Researcher: The site on this XRE-family HTH transcriptional regulator from Sphingomonadales mixes oily side chains with polar groups and charged loops. How does a 70-residue minibinder cover the oily parts without stranding polar groups away from water?

The target is: MLQIIGATIRRLREQSGLSQEAFAQAADLDRSFYGRVERGTQNIALTTLCIVASSLKVHPSELLADLTNADISKLKPSRRRQNAAK

The starting binder is: MSSESLKEKAERLKRKIELLMKMLDFLFYLAENEDISDEAFEFLLDILNEIFQEILEEAEEIEEEEEEEQ

Modeller: It lays two helices across the site. The structures and every change in binding are a prediction model's presumably sensible estimates, not measurements. Each round is compared with the parent sequence, the best so far, and residues are the binder's unless marked as the target's.

Researcher: In the first helix, I17 touches target L67, and F28 lies against target C50, H59 and P60. What do I17L and F28N do?

Modeller: Computed binding goes down. L17 adds target L64, but N28 holds no steady contact and the binder shifts. A small amide probably cannot replace the ring's nonpolar surface.

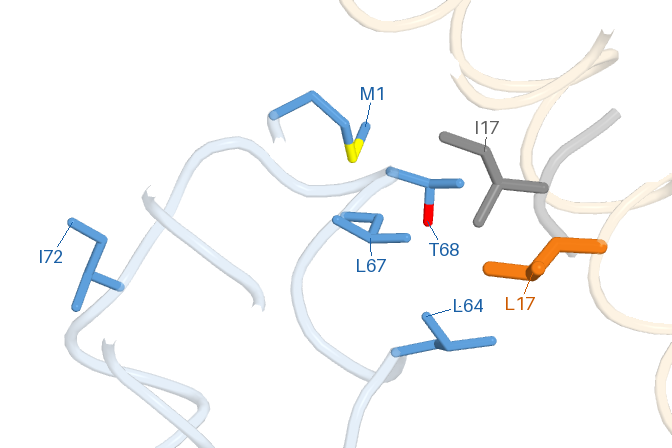
I17L near target L64 and L67, with the old side chain gray, the new one orange and target residues blue. Here and below, any dashes link polar atoms that lie close in one sampled model; the text goes by what most predictions agree on, which may be fewer bonds.

Researcher: Next come N49D, I55P and E66K in the second helix. N49 touches target A45 and hydrogen-bonds to target L46's backbone, I55 meets target M1, and E66 grazes target S73.

Modeller: Computed binding goes down sharply, and no reliable complex emerges. Proline is the likeliest cause, since it disrupts a helix's backbone hydrogen bonds.

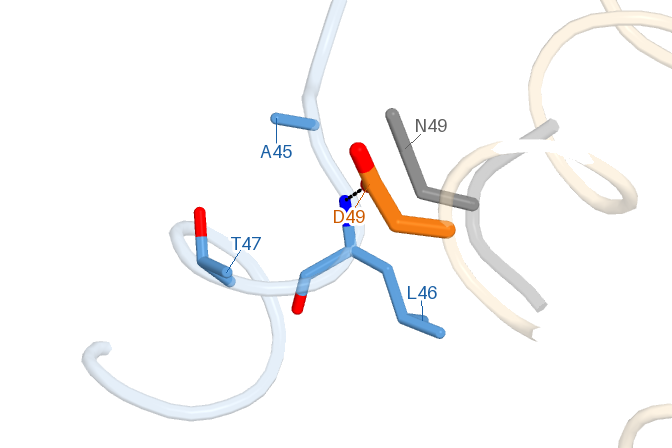
N49D beside target A45, L46 and T47.

Researcher: What about E18S, I55M and E66M? E18 rests on target T68.

Modeller: Computed binding holds level. S18, M55 and M66 only brush target T68, M1 and L75, respectively. The original contacts seem dispensable, and the parent sequence stays.

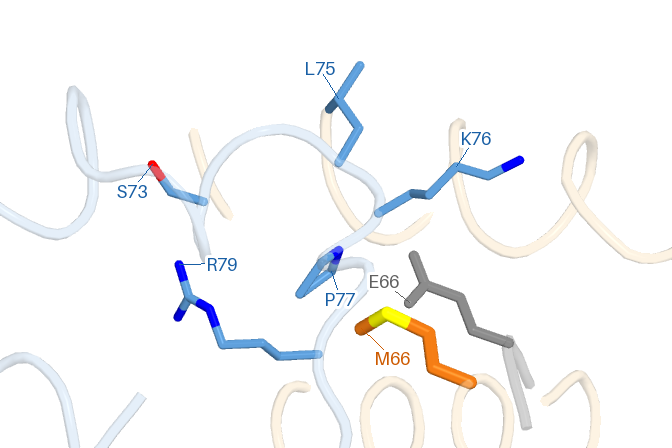
E66M near target S73 and L75.

Researcher: A59 sits against target M1. What if A59G comes with E66A?

Modeller: Computed binding goes up, and both mutations join the parent sequence. G59 lightly touches target M1 and I72, while A66 settles against target S73. Smaller residues may let this end of the helix fit better, though their effects cannot be separated.

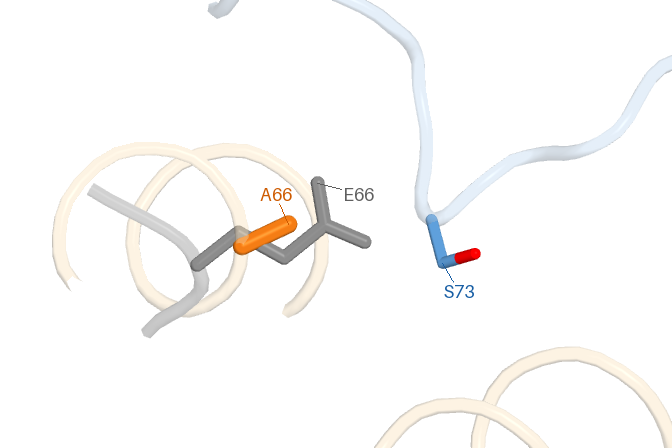
E66A beside target S73, with the old binder laid onto the new pose.

Researcher: Now L24M, N49D and F52L. L24 touches target L46 and P60, N49 bonds to target L46, and F52 spans target I5, I44, A45, L46 and L64.

Modeller: There is no real change in computed binding. M24 adds target S61 and L64, D49 keeps the backbone bond, and L52 retains only target L46. Gains and losses may cancel. None is kept.

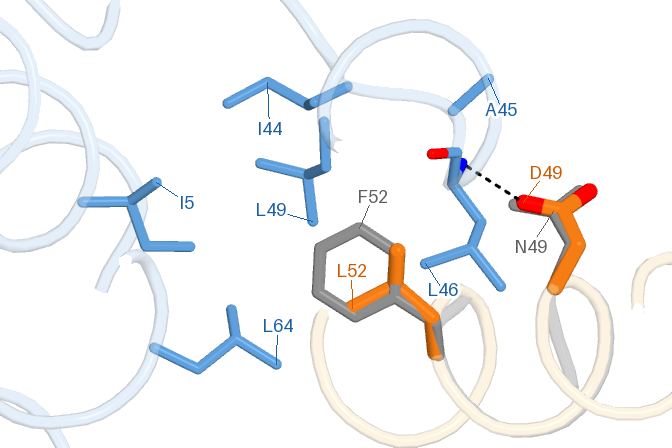
F52L and N49D near target I44, A45 and L46.

Researcher: E57 has no steady partner, and E67 leans on target P77. How do E57I and E67D fare?

Modeller: They leave computed binding about where it is. Neither new residue holds the target, so E67's contact appears to matter little.

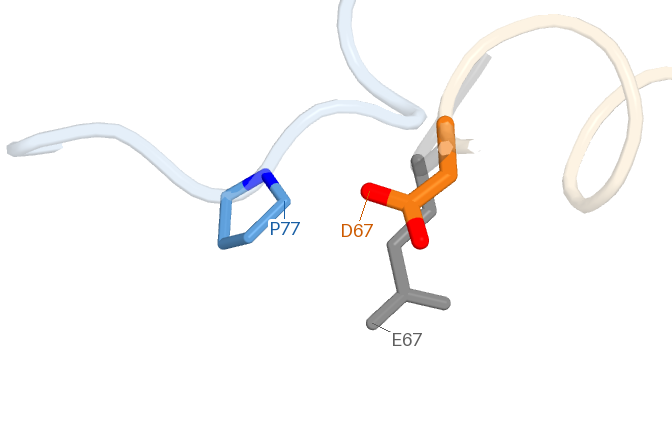
E67D near target P77.

Researcher: And K14R, I17E and E32N? K14 touches target T68, I17 meets target L67, and E32 skims target H59.

Modeller: Down goes computed binding. R14 hydrogen-bonds to the backbone of target T68 and A70, but E17 trades target L67 for M1, and N32 loses touch. A charge in a nonpolar spot plausibly costs more than the new bonds repay.

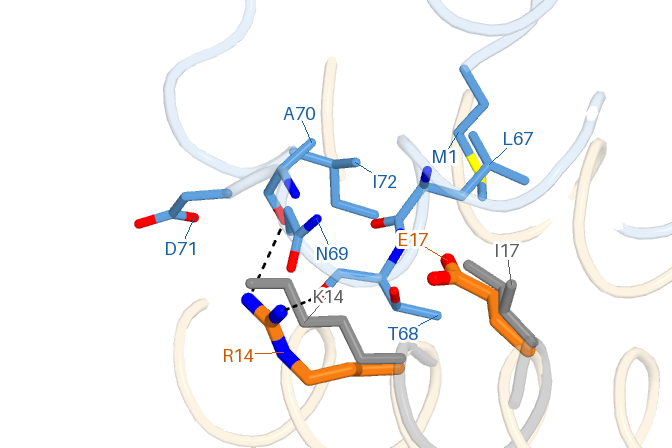
I17E and K14R near target M1, L67, T68 and A70.

Researcher: Suppose I17Y is paired with M21L. Beside I17's contact with target L67, M21 covers target S61, L64 and A65.

Modeller: For this pair, computed binding goes down. Y17 reaches target M1, L64, L67 and T68 and bonds to that leucine 64's backbone, while L21 loses target A65. Shape may matter more here than extra contacts.

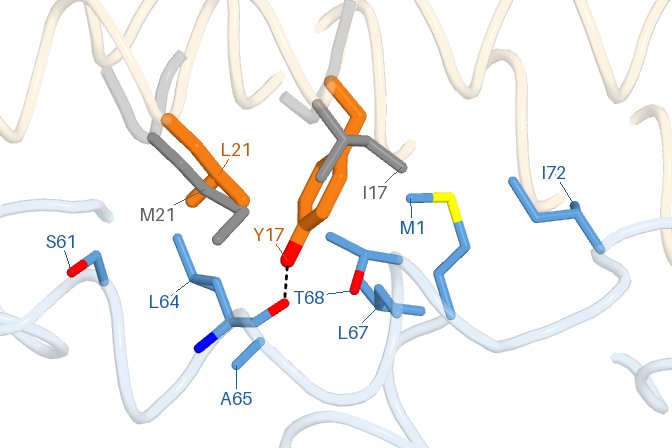
I17Y and M21L among target S61, L64, A65 and L67.

Researcher: What of K14R, F28R and E63W? K14 touches target T68, and F28 target C50 and P60. E63 bonds to target M1's backbone and lies along target L75, K76 and P77.

Modeller: Computed binding goes down. R14 stays on target T68, R28 merely grazes target H59, and W63 reaches target R79 but loses the backbone bond. Removing the ring at 28 is again a suspect.

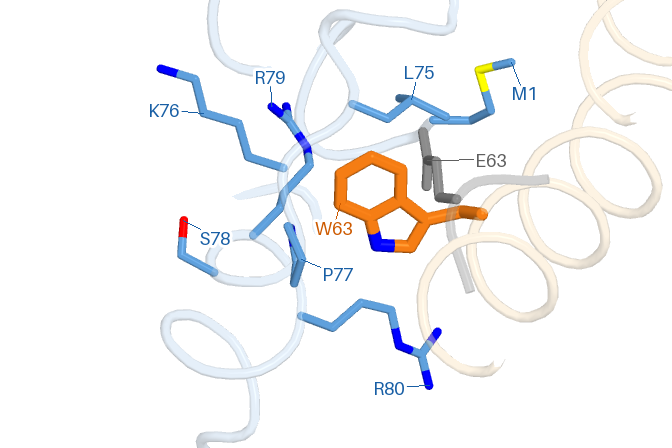
E63W near target M1, L75, K76 and R79.

Researcher: Consider L24M, D25R and L45F. L24 touches target L46 and P60, D25 hydrogen-bonds to target S61, and L45 meets target L46 and C50.

Modeller: Up goes computed binding, and all three enter the parent sequence. M24 adds target S61 and L64, R25 keeps the serine bond while lying against target H59, and F45 adds target T47. The larger side chains probably cover this patch more fully.

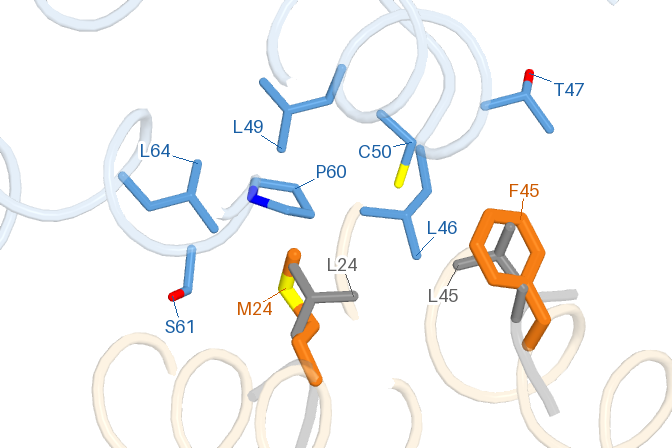
L24M and L45F around target L46, T47, C50 and L64.

Researcher: L56 touches target L2, and E57 still lacks a partner. What happens with L56W and E57Q?

Modeller: Computed binding goes down. W56 spreads over target M1, L2 and I5, while F52 loses that isoleucine and Q57 finds nothing. The bulky ring may crowd its neighbour.

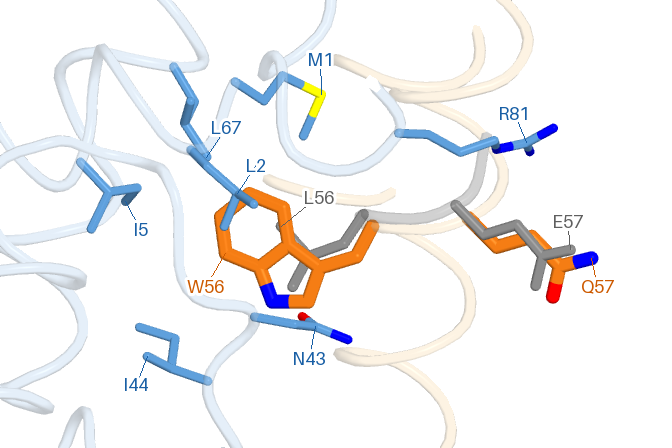
L56W and E57Q near target M1, L2 and I5.

Researcher: How about K14R with G59V? K14 rests on target T68, and G59 just reaches target M1 and I72.

Modeller: Here computed binding goes down a long way. R14 bonds to target T68's backbone and V59 presses on target M1, but M24, F52 and E64 each lose a contact. Valine may wedge the helix away, although K14R has only appeared in losing combinations and could share the blame.

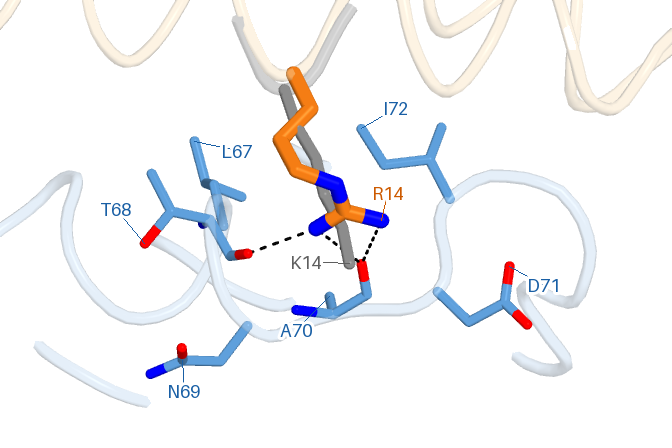
K14R beside target T68 and A70.

Researcher: Then E11K, M24L and E63M. E11 has no steady contact, M24 covers target L46, P60, S61 and L64, and E63 bonds to target M1.

Modeller: Computed binding hardly moves, so the parent sequence stands. K11 stays unengaged and L24 keeps only target L46. M63 lies against target M1, I72, L75 and P77, perhaps replacing the hydrogen bond with nonpolar contact.

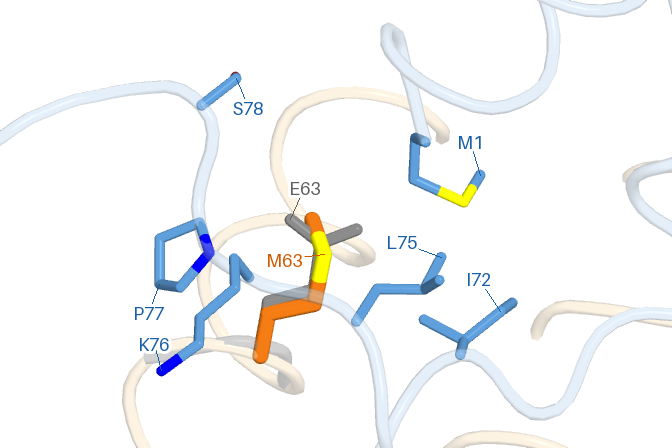
E63M among target M1, I72, L75 and P77.

Researcher: Besides E63's bond, E64 touches target P77 and forms a salt bridge with target R81. What do E63K and E64Q give?

Modeller: With these, computed binding goes down. K63 only skims target Q3, L75 and P77, and Q64 holds nothing. The target's tail is rich in lysine and arginine, so losing two acids and adding a base likely suits it poorly.

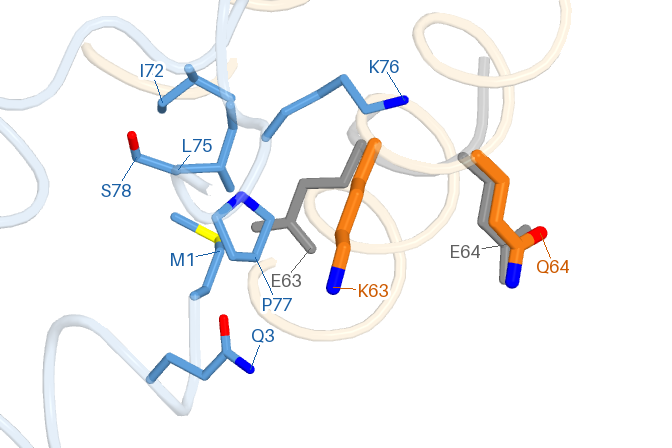
E63K and E64Q near target Q3, L75 and P77.

Researcher: What about I17D and R25V? I17 meets target L67, while R25 lies on target H59 and bonds to target S61.

Modeller: Computed binding goes down steeply, with no dependable placement of the binder. Aspartate puts charge against a leucine and valine cannot bond to the serine, so either could be responsible.

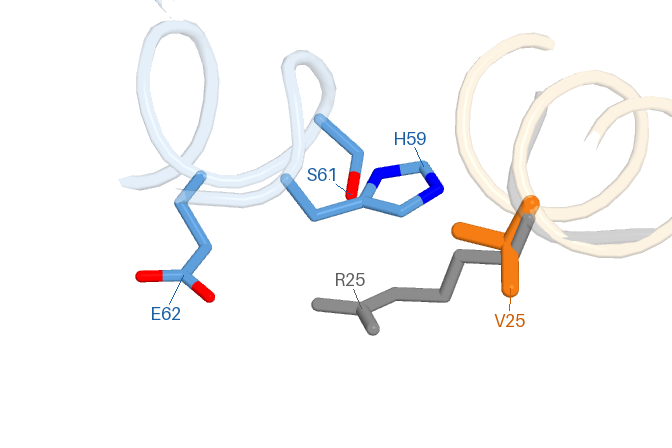
R25V near target H59 and S61, with the variant laid onto the earlier design's pose.

Researcher: Take F52L with E57D. F52 spans target I5, I44, A45, L46 and L64, and E57 has no steady contact.

Modeller: Computed binding goes up, and the parent sequence takes both. L52 touches only target L46, while D57 forms a salt bridge with target R80. That bridge may help, and the ring seems unnecessary, as an earlier round hints. The contacts do not explain why the shorter acid pairs better.

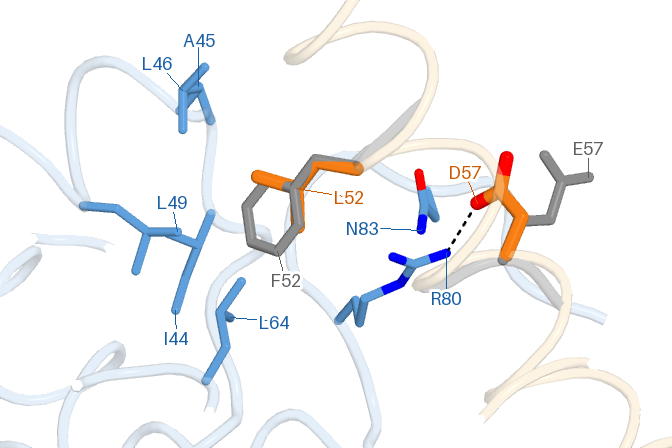
F52L and E57D near target L46 and R80.

Researcher: M21 covers target S61, L64 and A65, and I55 now barely reaches target M1. What follows from M21Y and I55W?

Modeller: Computed binding goes down heavily, and the binder has no trustworthy position. One or both rings may be too large to fit.

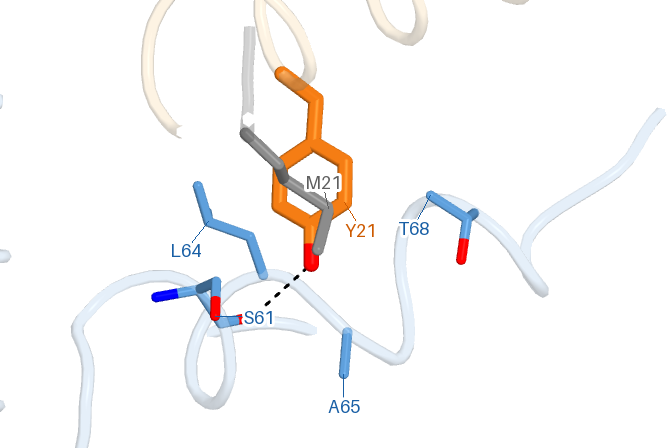
M21Y beside target S61, L64 and A65.

Researcher: And M24V with F45Y? M24 touches target L46, P60, S61 and L64, and F45 target L46, T47 and C50.

Modeller: By a wide margin, computed binding goes down. V24 keeps only target P60. Y45 hydrogen-bonds to target T47 but leaves target C50. Valine may be too short to cover target L46, as leucine and methionine do, and the added hydroxyl may displace the ring.

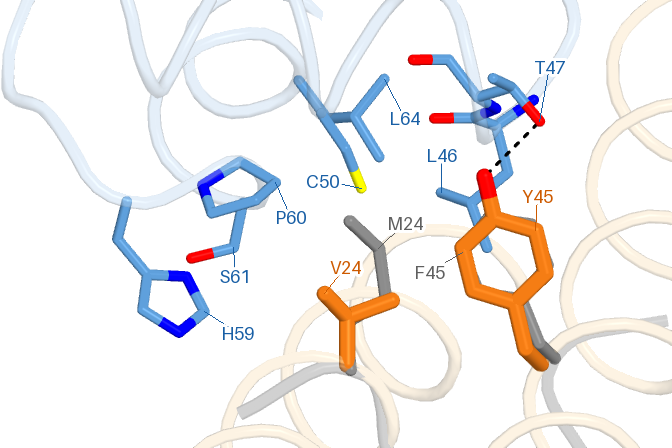
M24V and F45Y around target L46, T47, C50 and P60.

Researcher: F43 has no steady contact, and N49 bonds to target L46's backbone. What do F43R and N49D change?

Modeller: Computed binding is essentially unchanged. R43 stays unengaged and D49 preserves the bond, probably because either side chain at 49 offers an accepting oxygen. Neither is kept.

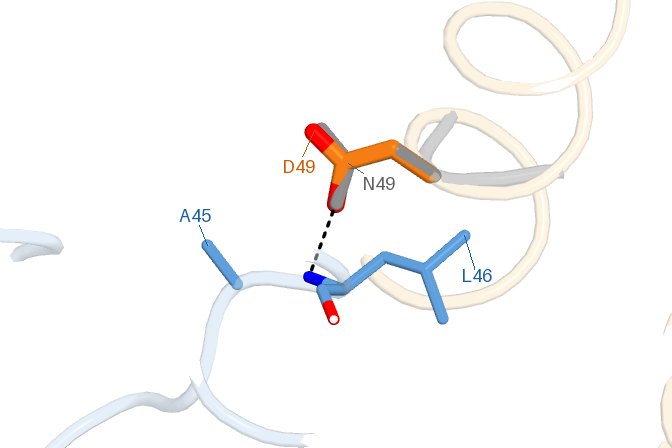
N49D beside target A45 and L46.

Researcher: Which design comes out best?

Modeller: The one carrying L24M, D25R, L45F, F52L, E57D, A59G and E66A. Its computed binding is far above the start's, and its interface is predicted with confidence.

Its sequence is: MSSESLKEKAERLKRKIELLMKMMRFLFYLAENEDISDEAFEFLFDILNEILQEILDEGEEIEEEAEEEQ

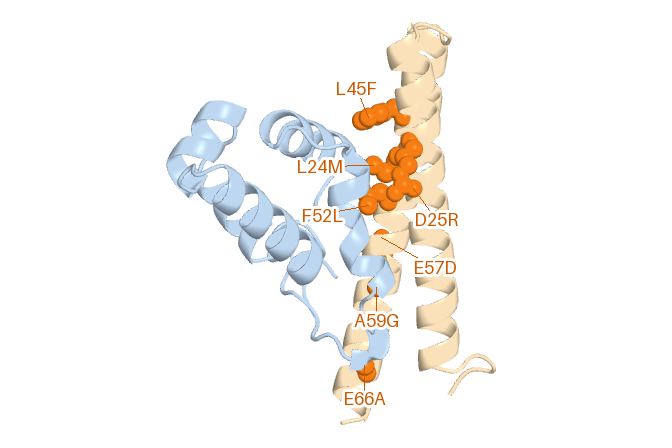
The final complex, with the target pale blue, the binder pale orange and side chains that differ from the start as orange spheres.

Researcher: So what does this target want?

Modeller: Since the mutations come in groups, individual preferences are inferences. The predictions favor a fitted nonpolar core: isoleucine at 17 on target L67, methionine at 21 and methionine or leucine at 24 along the target's L46 and P60 to A65 patch, phenylalanines at 28 and 45 by target C50, and leucines at 52 and 56 on target L46 and L2.

Around that core, they favor R25 bonding to target S61, asparagine or aspartate at 49 for target L46's backbone, and small residues at 59 and 66. Q53, never varied, bonds to target N43 and I44. Acids such as D57, E60 and E64 suit the basic tail, and 63 accepts glutamate or methionine.

They disfavor charge at 17, polar replacements at 28, lysine at 63, proline within the helix, valine at 24, 25 or 59, and larger rings at 17, 21, 45, 55 or 56, even where those add contacts.